Interviewer: The target is a TfoX N-terminal domain-containing protein from Planctomycetia.

Target sequence: MPYDADVAALVRPFLEGQSGVEEKRMFGGVVFMLQDHMCVGVWKHWVILRLGAAAAGEALALPTIEECDITGRPMAGWVMLDPDRLDDPAELAAWVELAADFVRTLPPKPAKKKASKSRRTND

Starting minibinder: DDFEDGDEGLEEFYERQFKKMMAMLERQAKEQGVSPETYGEVREILKSFFRKLRSEDPEEARKYFLEAEDFYEDFIAELIDSFAQAQ

Designer: All structures and binding effects here are inferred by computation, not observed.

Interviewer: Compare the binder's p.Ile45Gln variant with the starting design: which is predicted to bind more tightly?

Designer: The variant, which becomes the parent. In binder helix 2, Ile45 packs against target Thr71 and Arg73. Glutamine keeps the Arg73 contact and hydrogen-bonds to Thr71 and the Pro74 backbone, suggesting that this target loop rewards a polar partner.

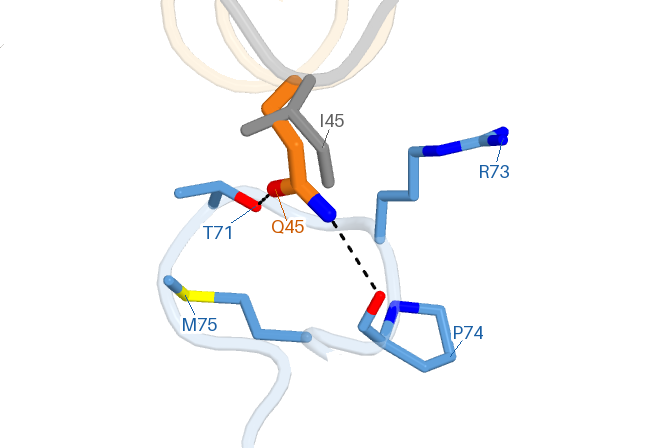
Substitution p.Ile45Gln (old side chain gray, new orange) beside target Thr71, Arg73 and Pro74 (blue). Each close-up shows one of several predicted models, with close polar atoms joined by dashes; the description keeps to bonds found in a majority of the models.

Interviewer: Is weaker binding predicted with p.Glu44Gln, p.Glu60Gln and p.Glu78Gln?

Designer: No, comparable binding is predicted, so the parent stays. Binder residue 44 still rests on target Arg73, and residue 60 loses only a glancing contact. In helix 3, Gln78 trades a salt bridge with target Lys109 for hydrogen bonds to the Asp36 and Met38 backbone, perhaps an even exchange.

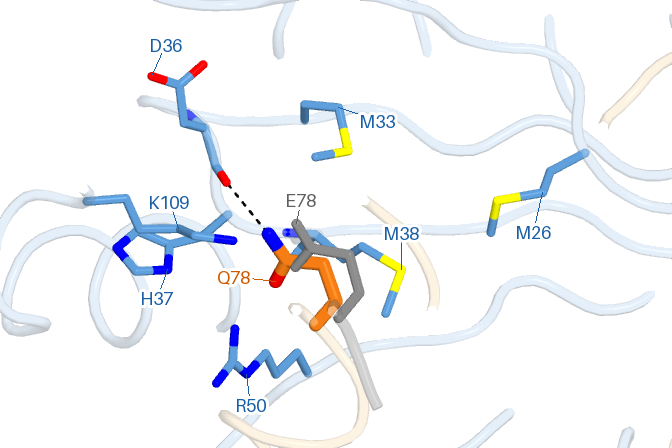
Substitution p.Glu78Gln near target Asp36, Met38 and Lys109.

Interviewer: Is combining p.Leu53Gln, p.Asp74Lys and p.Phe75Val an upgrade?

Designer: No, a predicted downgrade, and it is dropped. Binder Asp74 pairs with target Lys24 and Lys112, whereas lysine puts like charge near Lys24. Val75 still meets target Phe27 with a smaller side chain, and residue 53 has no steady contact either way. Repulsion is a plausible cause, though not isolated.

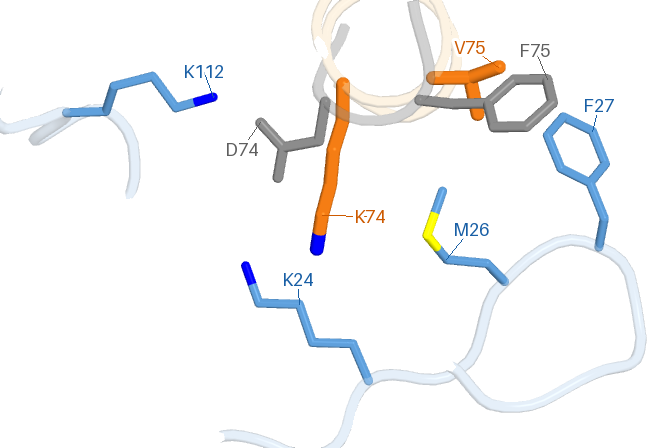
Substitutions p.Phe75Val and p.Asp74Lys near target Lys24, Phe27 and Lys112.

Interviewer: Which is predicted to bind more tightly, the parent or a variant with p.Glu44Asp, p.Asp70Gly and p.Ser82Asp?

Designer: The variant, and all three carry forward. Binder Asp82 keeps serine's hydrogen bond to target Trp78 and adds a salt bridge with Arg50. Residue 44 stays against target Arg73, while residue 70 remains off the interface. The new charge pair may explain the gain, but the substitutions come together.

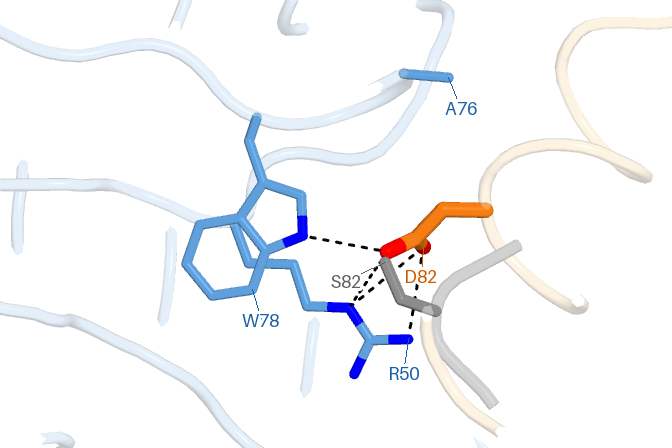
Substitution p.Ser82Asp beside target Arg50 and Trp78.

Interviewer: Are p.Ser48Tyr, p.Glu67Gly and p.Asp74Tyr expected to weaken binding?

Designer: Yes, much weaker binding is expected, so the parent stays. In the parent, Ser48 hydrogen-bonds to the target's Thr71 backbone, while Glu67 and Asp74 pair with target Arg25 and Lys109. The variant cannot be placed reliably, so its contacts are unknown. Lost charges, added bulk or a helix loosened by glycine could each contribute.

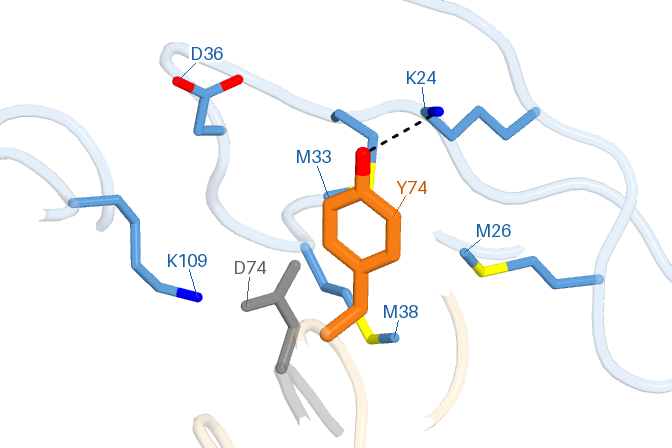
Substitution p.Asp74Tyr near target Lys24, Met33 and Lys109.

Interviewer: Is p.Asp82Glu an upgrade?

Designer: No, a large predicted downgrade, so aspartate stays. Glutamate keeps the salt bridge with target Arg50, but merely packs against Trp78 instead of hydrogen-bonding to it. Binder Gln45, Phe75 and Glu78 also lose contacts. Charge alone seems insufficient here: one extra methylene apparently spoils the geometry.

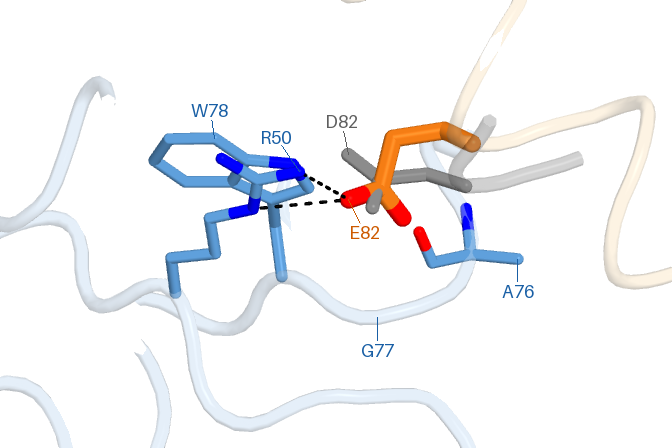
Substitution p.Asp82Glu beside target Arg50 and Trp78.

Interviewer: Compare p.Met21Ile, p.Glu41Lys and p.Asp82Ile with the parent: which is predicted to hold tighter?

Designer: The parent, by far, and it stays. Binder Lys41 loses glutamate's salt bridge with target Arg73. Ile82 packs on target Trp78 but can neither hydrogen-bond to it nor pair with Arg50. Residue 21 loses a faint touch on target Phe27. The missing polar contacts probably matter most.

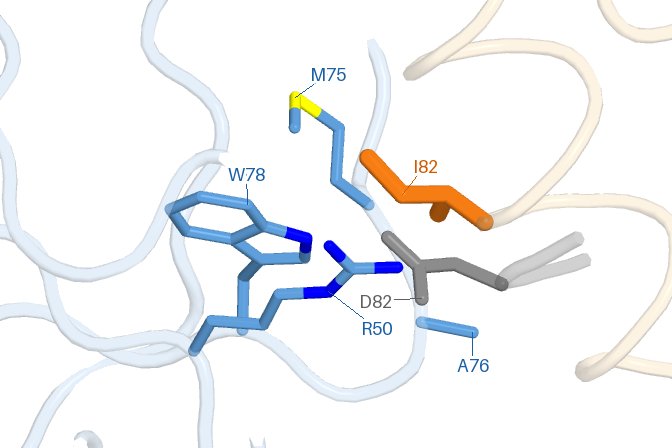
Substitution p.Asp82Ile beside target Arg50 and Trp78.

Interviewer: Is weaker binding expected from p.Glu78Asp?

Designer: No, better binding is expected, making this the parent. Binder Asp78 retains salt bridges with target Arg50 and Lys109 and a hydrogen bond to the Met38 backbone. Its own backbone now hydrogen-bonds to Arg50 too. The shorter acid may let helix 3 sit more snugly.

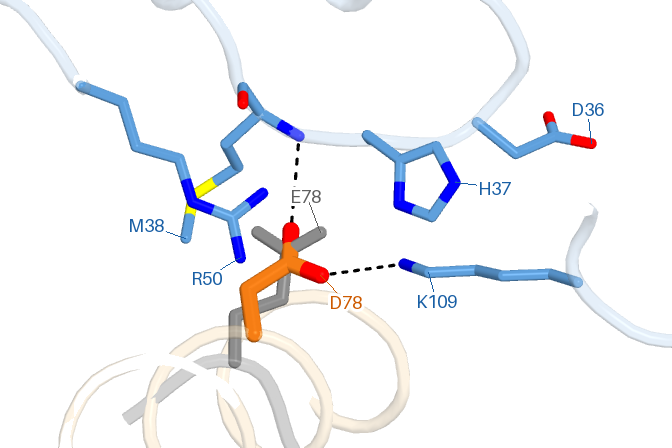
Substitution p.Glu78Asp among target Met38, Arg50 and Lys109.

Interviewer: Is p.Asp81Glu an upgrade?

Designer: More of a predicted sidegrade, and it isn't kept. Binder Asp81 only grazes target Arg50, while glutamate reaches Leu106, apparently to little benefit.

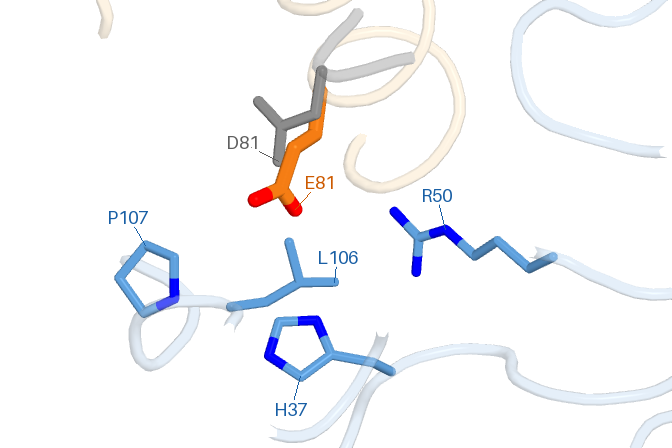
Substitution p.Asp81Glu near target Arg50 and Leu106.

Interviewer: With p.Phe49Met, p.Phe71Ser and p.Leu79Met, is the variant or the parent predicted to bind more tightly?

Designer: The variant, which becomes the parent. Binder Met49 gives up target Trp43 but keeps packing on Phe27 and Thr71, along with the backbone-to-backbone hydrogen bond to Thr71. Ser71 still contacts target Met26, and residue 79 loses a marginal touch on Met75. Elsewhere, binder Met21, Tyr64 and Glu67 gain packing on target Phe27, Pro2 and Arg25, respectively. Removing bulk may let the surfaces settle together, though no single substitution can be credited.

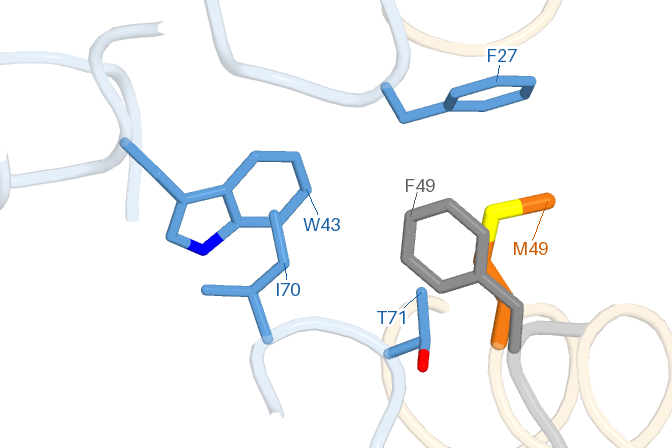
Substitution p.Phe49Met among target Phe27, Trp43 and Thr71.

Interviewer: Would p.Glu4Leu be expected to bind less well?

Designer: No, comparable binding is expected, and the parent stays. This binder loop position has no lasting target contact with either side chain.

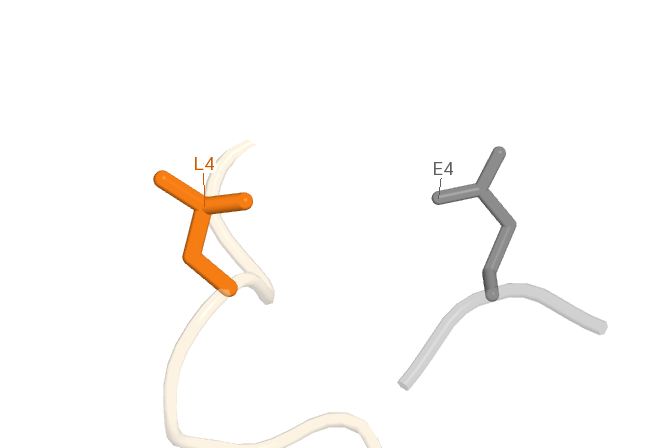
Substitution p.Glu4Leu, with the old binder laid onto the new pose and no target residue close enough to draw.

Interviewer: Are p.Leu46Ile, p.Asp81Glu and p.Phe83Tyr an upgrade?

Designer: A predicted sidegrade, so none is kept. Binder Tyr83 preserves phenylalanine's packing on target Ala76 and adds hydrogen bonds to the Pro74 and Ala76 backbone. Glu81 reaches target Leu106 again, and residue 46 stays out of contact. The new bonds may only repay the cost of displacing water.

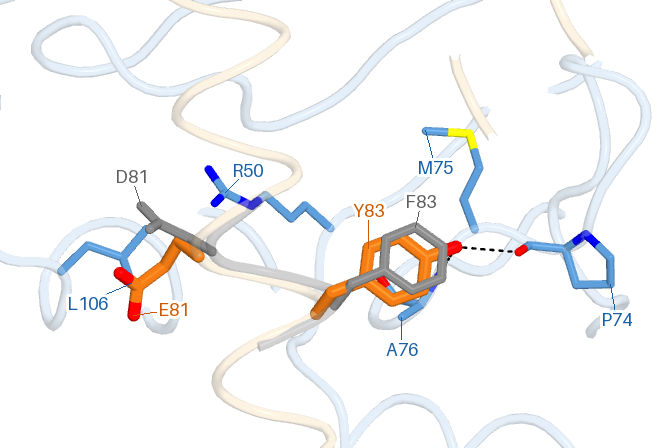
Substitutions p.Phe83Tyr and p.Asp81Glu near target Pro74, Ala76 and Leu106.

Interviewer: Compare p.Glu67Asp with the parent: which is modelled as the tighter binder?

Designer: Neither; they look equivalent, so glutamate stays. The shorter acid loses the salt bridge and most contact with target Arg25, while binder Tyr64 gains a backbone hydrogen bond with target Phe27. Either that compensates or the bridge contributes little.

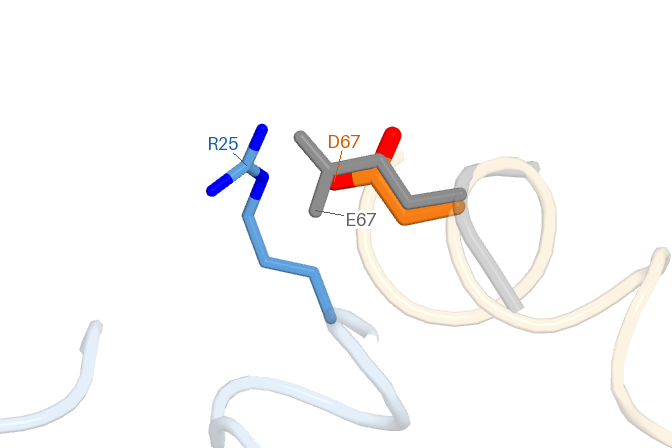
Substitution p.Glu67Asp beside target Arg25.

Interviewer: Is weaker binding predicted with p.Ser48Tyr, p.Lys52Val and p.Phe83Leu?

Designer: Yes, far weaker binding is predicted, and they are discarded. Binder Tyr48 lies against target Thr71 and Gly72 without serine's hydrogen bond. Val52 loses lysine's packing and backbone bond at target Ile70, and Leu83 loses Ala76. Binder Gln45 also lets go of the target's Arg73 and Pro74 backbone. Both variants containing Tyr48 fare badly, hinting at crowding, though neither isolates it.

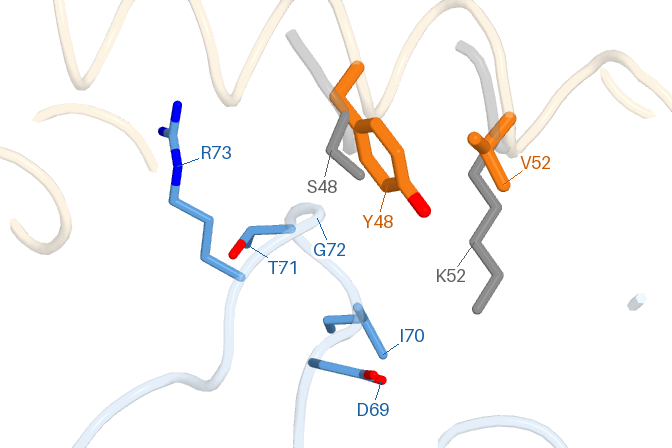
Substitutions p.Ser48Tyr and p.Lys52Val along target Ile70, Thr71, Gly72 and Arg73.

Interviewer: Is the set p.Tyr64Phe, p.Tyr72Met and p.Asp82Gly an upgrade?

Designer: No, a large predicted downgrade, leaving the parent in place. Binder Phe64 keeps target Phe27 but exchanges Pro2 and Gly28 for Met26, while Met72 loses Phe27. Gly82 forfeits the bonds to target Arg50 and Trp78, and binder Asp81 picks up Arg50 instead. Losing Asp82 again looks costly, but thinner packing around Phe27 may share the blame.

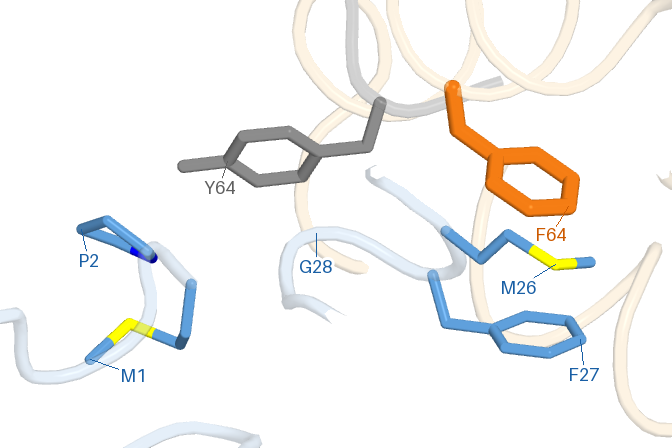
Substitution p.Tyr64Phe near target Pro2, Met26, Phe27 and Gly28.

Interviewer: Which is predicted to bind more tightly, the parent or p.Lys52Arg with p.Glu56Asn and p.Gln85Arg?

Designer: Neither, so the parent stays. Binder Arg52 shifts the backbone hydrogen bond from target Ile70 to Asp69 and packs on Thr71 and Gly72. Residue 56 loses a fleeting contact with target Lys44. Arg85 gives up glutamine's bond to the target's Ala53 backbone and only brushes Phe102, while binder Asp81 pairs with target Arg50. Gains and losses may cancel.

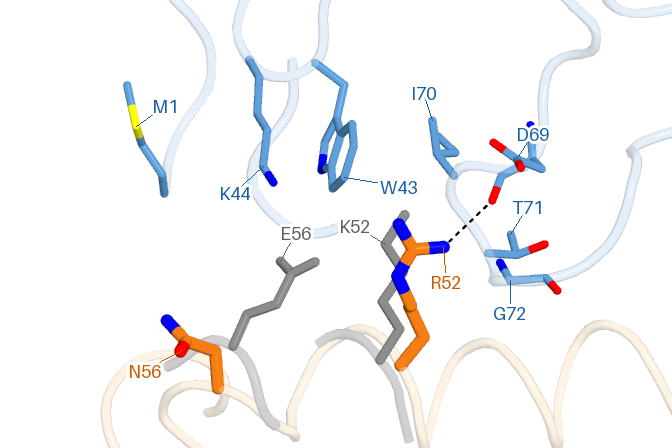
Substitutions p.Lys52Arg and p.Glu56Asn near target Lys44, Asp69, Ile70 and Thr71.

Interviewer: On this parent, would p.Asp81Glu alone be expected to weaken binding?

Designer: No, comparable binding is expected, and it isn't adopted. Glutamate again swaps a light touch on target Arg50 for packing on Leu106, and binder Lys52 gains contacts with target Asp69 and Thr71. Either acid seems acceptable.

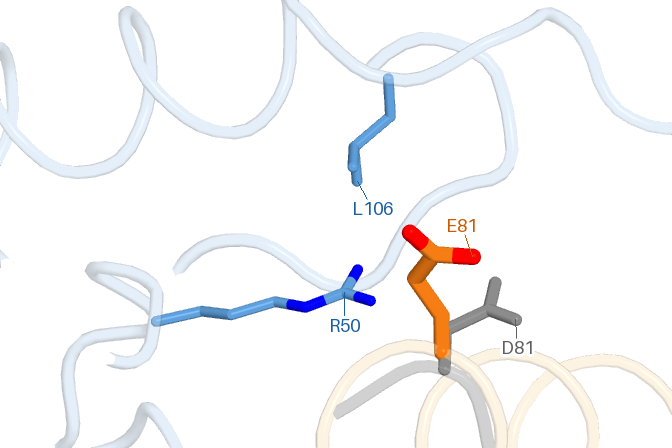
Substitution p.Asp81Glu near target Arg50 and Leu106.

Interviewer: Are p.Tyr64His, p.Tyr72Trp and p.Ala77Ser an upgrade?

Designer: No, a predicted downgrade, so the parent stands. Binder His64 keeps target Pro2, Phe27 and Gly28, Trp72 adds Met26 to its Phe27 contact, and residue 77 still just skims Lys109. However, binder Met21 and Phe65 lose target Phe27, and Lys52 loses packing on Ile70. The altered rings may disturb their neighbours' fit.

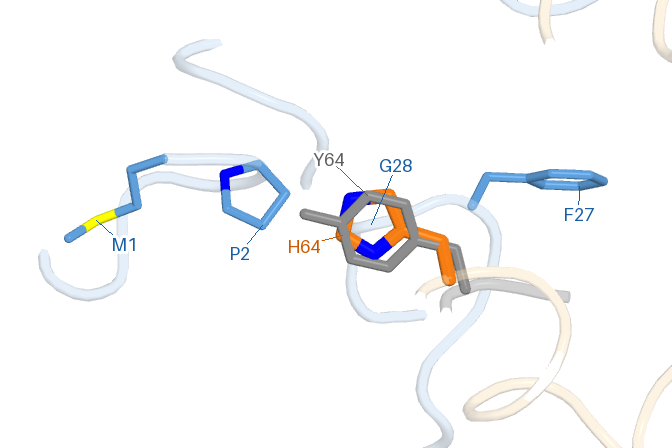
Substitution p.Tyr64His beside target Pro2, Phe27 and Gly28.

Interviewer: Which design comes out best overall?

Designer: That parent, carrying p.Glu44Asp, p.Ile45Gln, p.Phe49Met, p.Asp70Gly, p.Phe71Ser, p.Glu78Asp, p.Leu79Met and p.Ser82Asp. It has a confidently modelled interface and is predicted to bind far better than the start.

Final sequence: DDFEDGDEGLEEFYERQFKKMMAMLERQAKEQGVSPETYGEVRDQLKSMFRKLRSEDPEEARKYFLEAEGSYEDFIADMIDDFAQAQ

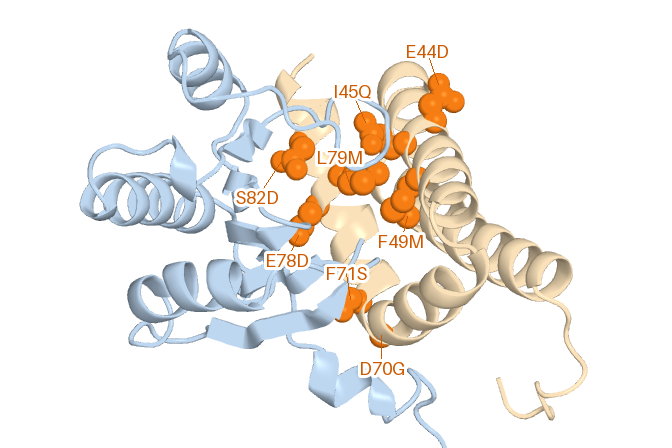
The final complex, with target pale blue, binder pale orange and side chains differing from the start as orange spheres.

Interviewer: What does this target want from a binder?

Designer: The predictions favor a hydrophobic cradle for target Phe27 and neighbouring Met26, built from binder Met21, Met49, Leu53, Tyr64, Phe65, Ala68, Tyr72 and Phe75. Along the target loop from Ile70 to Pro74, they favor hydrogen-bonding partners: glutamine at binder position 45, small serine at 48 and a long basic side chain at 52, with Glu41 pairing with target Arg73.

Facing target Arg50, Lys109 and Lys112, they favor aspartates at binder positions 74, 78 and 82. Position 82 looks especially exacting, needing a short side chain that also hydrogen-bonds to target Trp78, whereas 67 and 81 tolerate either acid.

The predictions argue against lengthening Asp82 or removing its polar group. Less certainly, because these come in combinations, they discourage lysine at 41 or 74, bulk at 48 and replacing the tyrosines around target Phe27.